# Tuning a nanobody against Mpal_0949

The target is Mpal_0949, a UPF0179 family protein from the archaeon Methanosphaerula palustris. Its binding site spans strands, loops and helices, mixing hydrophobic patches with charged side chains. All structures and outcomes here come from computation, and no affinity has been measured.

Target sequence: MAEIKSKVTLIGAMLARPGLEFIYEGELPACEQCKVRKACNNLKVGRKYRVLSIRATVHGCSVHLNGACAVEIVESPMVGLIKADLAIANSRILPDLSCTQSECKSYPLCHPDGVVSGERYMVSEVLGNAPDHCDKGRSLKLVELLPI

Starting nanobody: DVQLVESGGGLVQAGGSLRLSCAASGFYFLLEYMYWGRQAPGKGREWVSGIGNYRDDTAYASSVKGRFTISRDNAKNTLYLQMNNLKPEDTALYYCARVIASFYGAIDYWGQGTQVTVSS

Backbone model:
């Protein structure tokens, strides 16, 4: 049985809020000389994480406004809309990000943060029907996606 | 435009209960981390309780844990705070907030708030 893997990392103090999700975007050049570099940059680029708890107070940081905090985090799936016929748990899909209807109510779910065009994702769970109609009339399902 | 409109505040005796609501519009409520904060007279803003979008993951300040319950109804774009066993020190302007975050920074958007006054 796999257990939920949490870890402690340093993130910007402005993100240190239990329940907040973020996508790790990698180091900046200023991080190369930082004494806590490994504790701050121990995540995988492009993955979504969720803050579970705040472990320690603010540390000085040249990158993060108001410094960095030690937090407990866990990886979190991305949530988005895919065609209903592709919405099969544990399947691998190539998300269709080609829709340009930027004013559509579903647009943020059709273009979920952290999902990259041309990359495959595992459907980790089918959550249900789309909350809004697709402006192009597509039949869509709400799913959780994990990088492969 | 983003709007957050709080309601449900009022005057209540110590030991009483209130339920606050926050009607949200102008953004994808389903996708957003939301929280309740409060500001007592002469004090700074205090985070009270937050709720994430993933499986409604919740967290509470130690001063309210066990007495307050945050919840959300994504179909109605509404955030709730059930406040039980209220104490005079809970007297404050209560506001809901959303956070727009990138890895390098965050911006909070607050509503106008609803006043909660707990008489001794």
């Amino acid at each position: 049985m796999a257990e939920i893997k949490s870890k402690v990392t340093l993130i910007g103090a402005m993100l240190a809020r239990p329940g907040l999700e973020f996508i790790y975007e990698g180091e900046l050049p200023a991080c190369e000389q930082c004494k806590v570099r490994k504790a701050c940059n121990n995540l995988k680029v492009g993955r979504k994480y969720r803050v579970l708890s705040i472990r320690a107070t603010v540390h000085g940081c040249s990158v993060h406004l108001n410094g960095a905090c030690a937090v407990e985090i866990v990886e979190s799936p991305m949530v988005g809309l895919i065609k209903a016929d592709l919405a099969i748990a544990n399947s691998r899909i190539l998300p269709d990000l080609s829709c340009t209807q930027s004013e559509c109510k579903s647009y943020p779910l059709c273009h979920p943060d952290g999902v990259v065009s041309g990359e495959r994702y595992m459907v980790s769970e089918v959550l249900g029907n789309a909350p809004d109609h697709c402006d192009k009339g597509r039949s869509l399902k709400l799913v959780e996606l994990l990088p492969i | 435009d983003v709007q957050l409109v709080e309601s449900g505040g009022g005057l209540v005796q110590a030991g009483g209960s209130l339920r606050l609501s926050c009607a949200a519009s102008g953004f994808y409520f389903l996708l957003e981390y939301m929280y309740w904060g409060r500001q007592a007279p002469g004090k700074g803003r205090e985070w009270v309780s937050g709720i994430g979008n993933y499986r409604d993951d919740t967290a509470y300040a130690s001063s309210v844990k066990g007495r307050f319950t945050i919840s959300r109804d994504n179909a109605k774009n509404t955030l709730y705070l059930q406040m039980n066993n209220l104490k005079p020190e809970d007297t404050a302007l209560y506001y809901c907030a959303r956070v727009i975050a990138s890895f390098y920074g965050a911006i909070d958007y607050w509503g106008q708030g609803t006043q909660v006054t707990v008489s001794s």

In the starting model, the nanobody's CDR3 loop sets F103 against target F22, Y24, E25 and H64, while nanobody D108 forms a salt bridge with target R17. From CDR1, Y33 covers target R17, G19 and L20, and from CDR2, Y54 and D57 meet target R50.

Each step mutates the parent, meaning the best nanobody so far, and is compared with it.

## Step 1: Y33L+Y54D

Y33L+Y54D makes predicted binding far weaker. In the parent, Y33 lies on target R17, G19 and L20, and Y54 on target R50 and P77. The mutant cannot be placed reliably. Lost aromatic packing is a plausible cause, but the two mutations cannot be separated, and both are dropped.

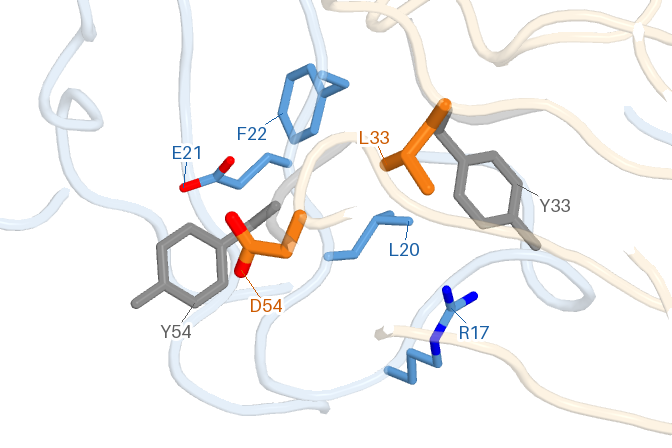
Y33L+Y54D near target R17, L20, E21 and F22, with the parent overlaid on the new pose, old side chains in gray, new ones in orange and target residues in blue. Each close-up shows one of several predicted models, with close polar atoms joined by dashes; a bond that most other predictions lack is treated as absent in the text.

## Step 2: F103Y

With F103Y, predicted binding is stronger. Tyrosine adds a hydroxyl but meets the same target residues, F22, Y24, E25 and H64, while nanobody Y28 loses its hydrogen bonds to the target backbone. These contacts do not explain the gain. The mutant becomes the parent.

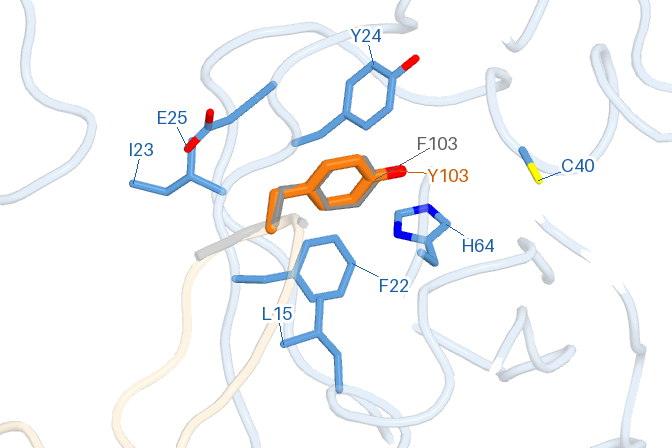
F103Y among target F22, Y24, E25, C40 and H64.

## Step 3: L30F+D57T

L30F+D57T strengthens predicted binding. In CDR1, position 30 trades contact with target L109 for target L142. In CDR2, threonine gives up the salt bridge to target R50 and rests against target G19, while nanobody Y54 shifts to target V79 and L127. Better packing may outweigh the lost charge pair, though neither mutation can be credited alone. Both are carried forward.

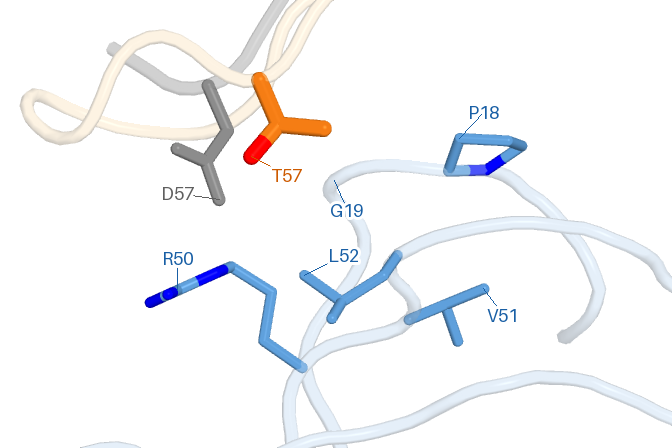
D57T beside target P18, G19 and R50.

## Step 4: Y103V

Y103V leaves predicted binding about the same. The parent's tyrosine contacts target F22, Y24, E25 and H64 and hydrogen-bonds to the backbone of target C40; valine retains only target E25. A new salt bridge from nanobody D56 to target R50 may compensate. The parent stays.

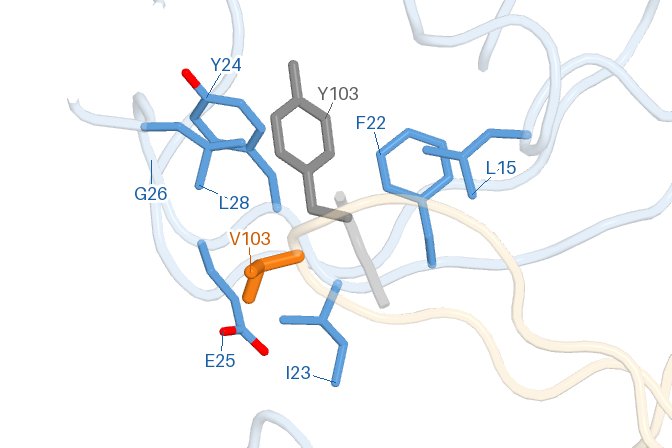
Y103V near target F22, Y24 and E25.

## Step 5: Y28T+L31I

Predicted binding is weaker with Y28T+L31I. Nanobody Y28 lies against target L109 and P131 and hydrogen-bonds to target D132 and the backbone of target K105, whereas the shorter threonine only grazes target K105 and P108. Nanobody position 31 moves from target V79 to L109. Losing the tyrosine's reach may be the cost, but this pair cannot establish that. Neither mutation is kept.

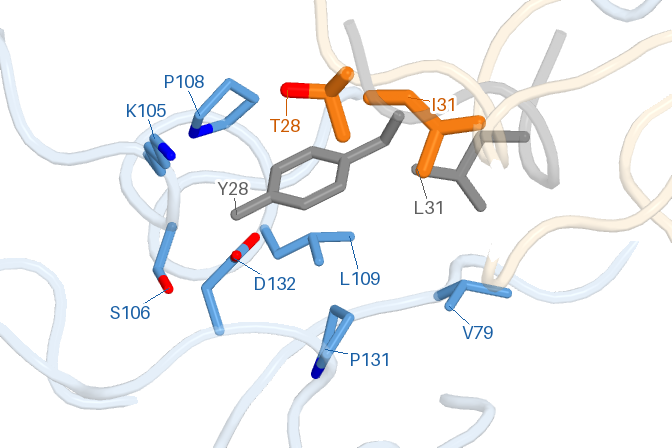
Y28T+L31I with target V79, K105, L109, P131 and D132.

## Step 6: N53H+Y103W

N53H+Y103W has little effect on predicted binding. Histidine preserves the asparagine's hydrogen bond to target E21. Tryptophan extends to target I11 and L15 and hydrogen-bonds to the backbone of target G26 instead of C40. The broader contact brings no net benefit in this pair, so the parent is retained.

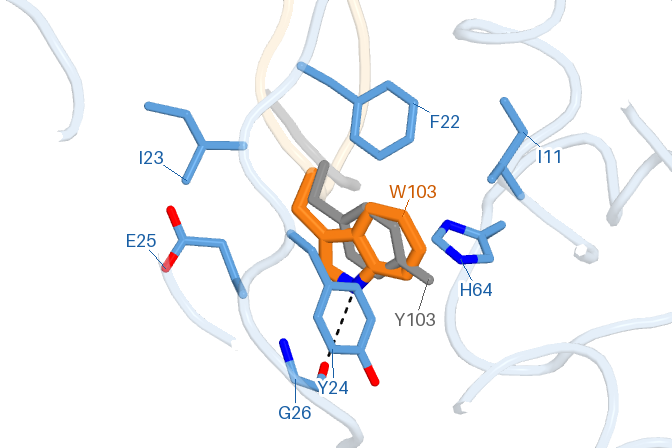
Y103W among target I11, F22, Y24, G26 and H64.

## Step 7: G105D

After G105D, predicted binding is essentially unchanged. This CDR3 glycine only brushes target L15, and aspartate is similarly peripheral to target M14 and L15. The added charge probably stays exposed to solvent. The mutation is not adopted.

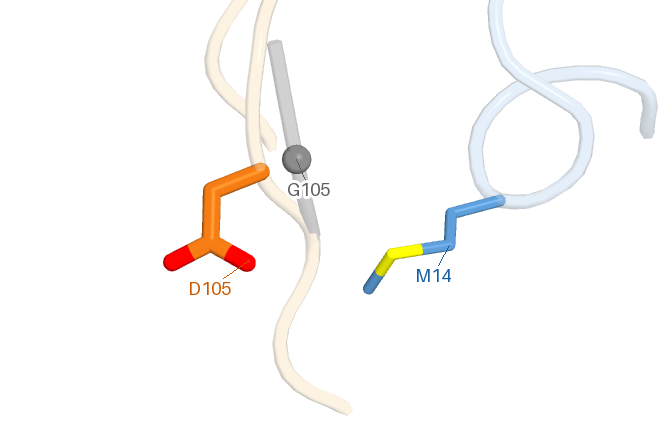
G105D near target M14.

## Step 8: A106P

A106P gives slightly stronger predicted binding. Alanine contacts target M14, while proline reaches both M14 and L15 in that target helix, and nanobody Y103 also gains target L15. The nonpolar ring appears to suit this patch and may stiffen CDR3. A106P joins the parent.

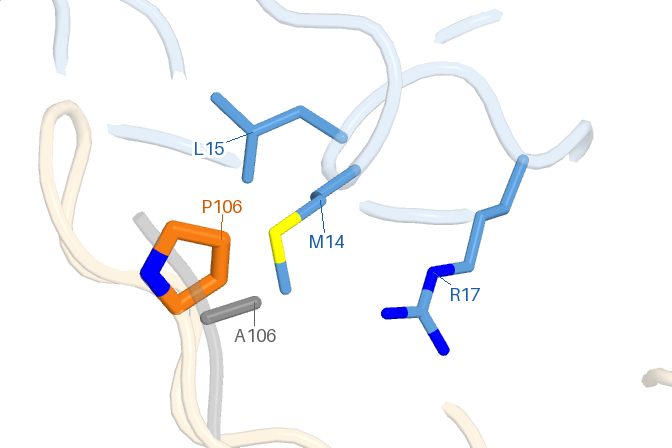
A106P beside target M14, L15 and R17.

## Step 9: L31G+A101M

Predicted binding becomes far weaker with L31G+A101M. In the parent, L31 contacts target V79 and L109, and A101 sits on target L20. The mutant has no dependable pose. Glycine removes a hydrophobic side chain and methionine may crowd CDR3 against the target, so either or both could be responsible. The pair is discarded.

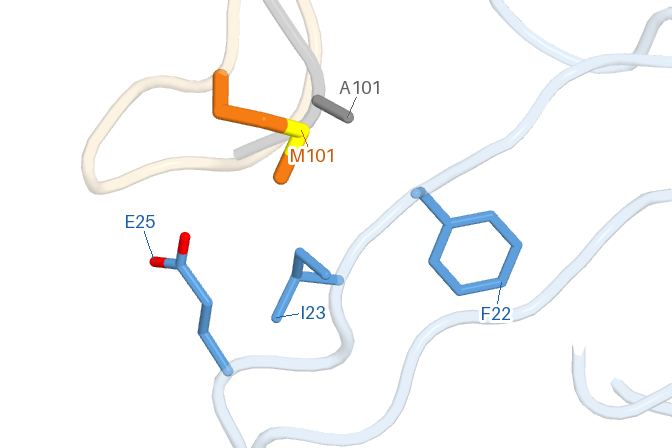
A101M near target F22, I23 and E25, with the parent overlaid on the new pose.

## Step 10: Y54F+A101N

Y54F+A101N roughly matches the parent in predicted binding. The ring at nanobody position 54 moves from target R50 and P77 to target V79 and L127. Asparagine exchanges the alanine's contact with target L20 for a hydrogen bond to the backbone of target E21. These trades seem to balance, and the parent stands.

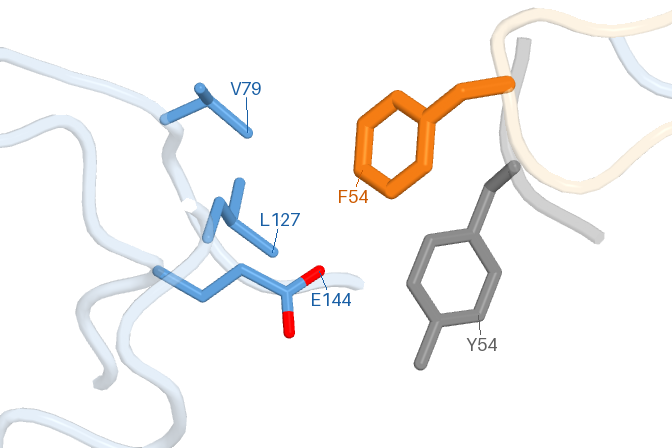
Y54F near target V79, L127 and E144, with the parent overlaid on the new pose.

## Step 11: T57F

T57F makes no clear difference to predicted binding. Phenylalanine keeps the threonine's contact with target G19 and adds target R50 and L52, while nanobody Y54 loses target P77. There appears to be room for a ring but little reward for it. Threonine stays.

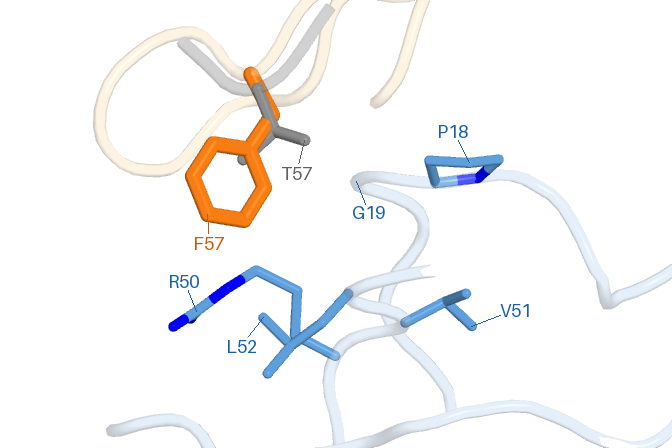
T57F beside target G19, R50 and L52.

## Step 12: T57F+A59W

With T57F+A59W, predicted binding is far weaker. Nanobody A59 rests on target P18, but tryptophan meets target R17 instead, and F57 now covers target P18 and G19. Nanobody Y33 loses target R17 and L20. Since T57F alone is neutral, A59W is implicated, at least in this combination; its bulk probably displaces its neighbours. The pair is rejected.

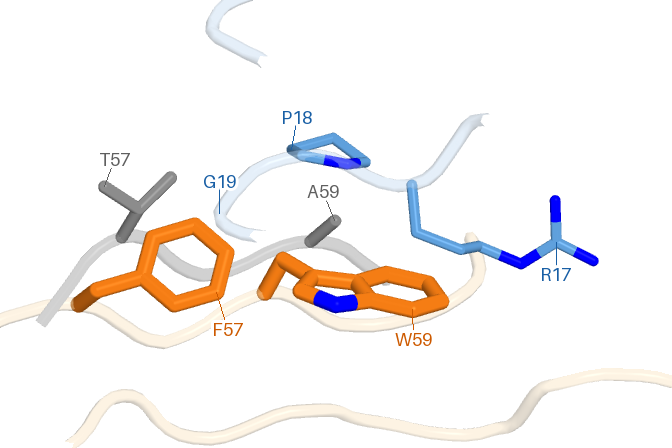
T57F+A59W with target R17, P18 and G19.

## Step 13: T58P

Predicted binding holds steady with T58P. Neither side chain at this CDR2 position makes lasting contact with the target, which may explain the tolerance despite shifts at nanobody Y28 and Y54. The parent is unchanged.

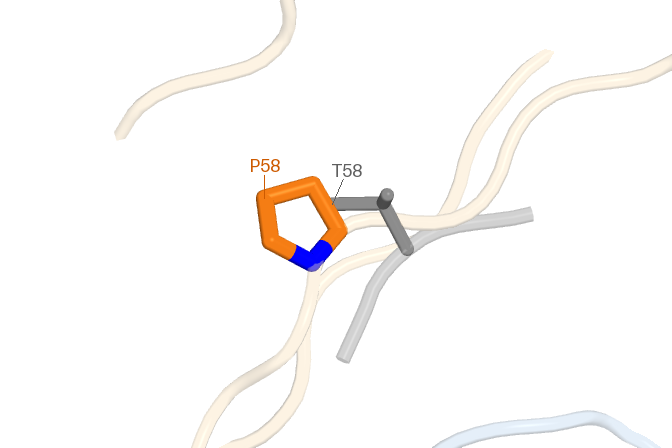
T58P, with no target residue close enough to draw.

## Step 14: L31I

L31I alone leaves predicted binding much as it is. Isoleucine keeps target V79 but loses target L109, so a similar hydrophobic side chain seems sufficient. This points to Y28T as the likelier liability in step 5, although that parent lacks A106P. Leucine is retained.

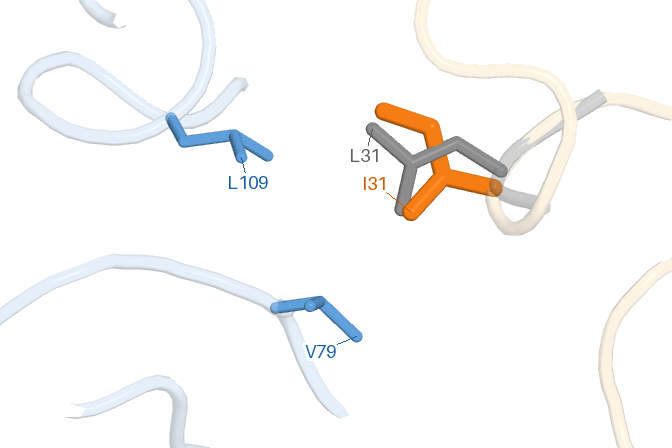
L31I near target V79 and L109.

## Step 15: A59I

A59I is about neutral for predicted binding. Isoleucine stays on target P18 as alanine does, unlike the tryptophan of step 12, suggesting that moderate bulk fits here. The mutation is not carried forward.

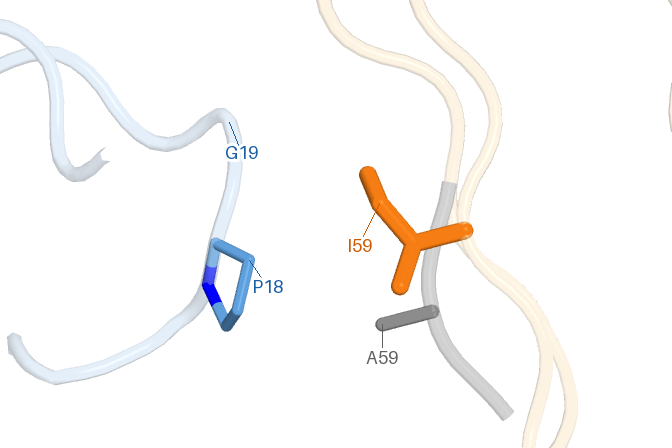
A59I beside target P18 and G19.

## Step 16: N53L

N53L yields similar predicted binding to the parent. The asparagine only skims target G19 and E21, whereas leucine lies against target E21. With histidine also tolerated in step 6, this position seems permissive. The parent is kept.

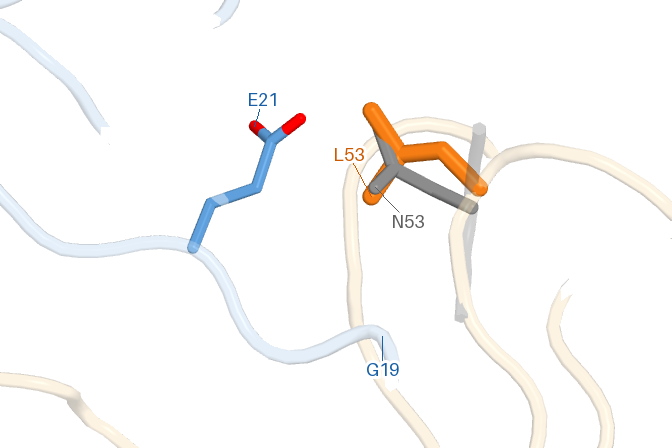
N53L near target G19 and E21.

## What the target favors

The best design comes from step 8 and carries L30F+D57T+F103Y+A106P. Its predicted binding is far stronger than that of the starting nanobody, and its interface is modelled with confidence.

Final nanobody: DVQLVESGGGLVQAGGSLRLSCAASGFYFFLEYMYWGRQAPGKGREWVSGIGNYRDTTAYASSVKGRFTISRDNAKNTLYLQMNNLKPEDTALYYCARVIASYYGPIDYWGQGTQVTVSS

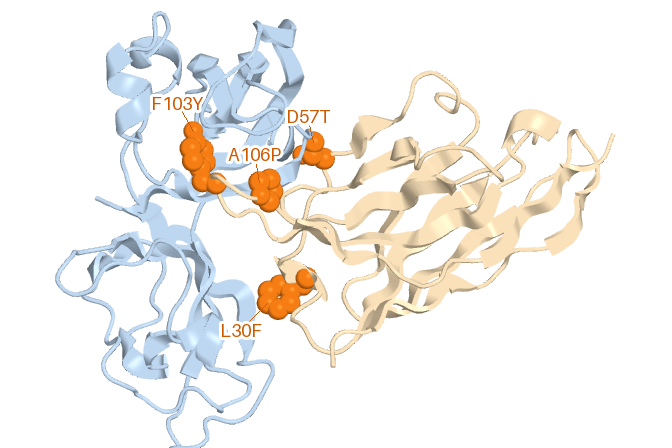
The final complex, with the target in pale blue, the nanobody in pale orange and the side chains that differ from the start as orange spheres.

In CDR3, the predictions favor tyrosine over phenylalanine at 103, against target F22, Y24 and H64, although valine, or tryptophan alongside N53H, does about as well as tyrosine. Proline at 106 helps slightly beside target M14 and L15. Nanobody V99 on target R17 and L20, Y104 on target L28, V63 and H64, and D108 paired with target R17 also carry the modelled interface, but remain untested.

In CDR1, the favored pattern is a long, hydrogen-bonding tyrosine at 28, hydrophobic residues at 30 and 31 facing target V79, L109 and L142, and tyrosine at 33. In CDR2, it is an aromatic ring at 54, an uncharged residue at 57 and a small or medium nonpolar side chain at 59. The evidence for 28, 30, 33 and 54, and for removing the charge at 57, comes from paired mutations.

The predictions argue against removing the rings at nanobody 33 and 54 together, combining glycine at 31 with methionine at 101, placing tryptophan at 59 beside F57, and probably shortening Y28. Extra contact alone does not reliably strengthen predicted binding.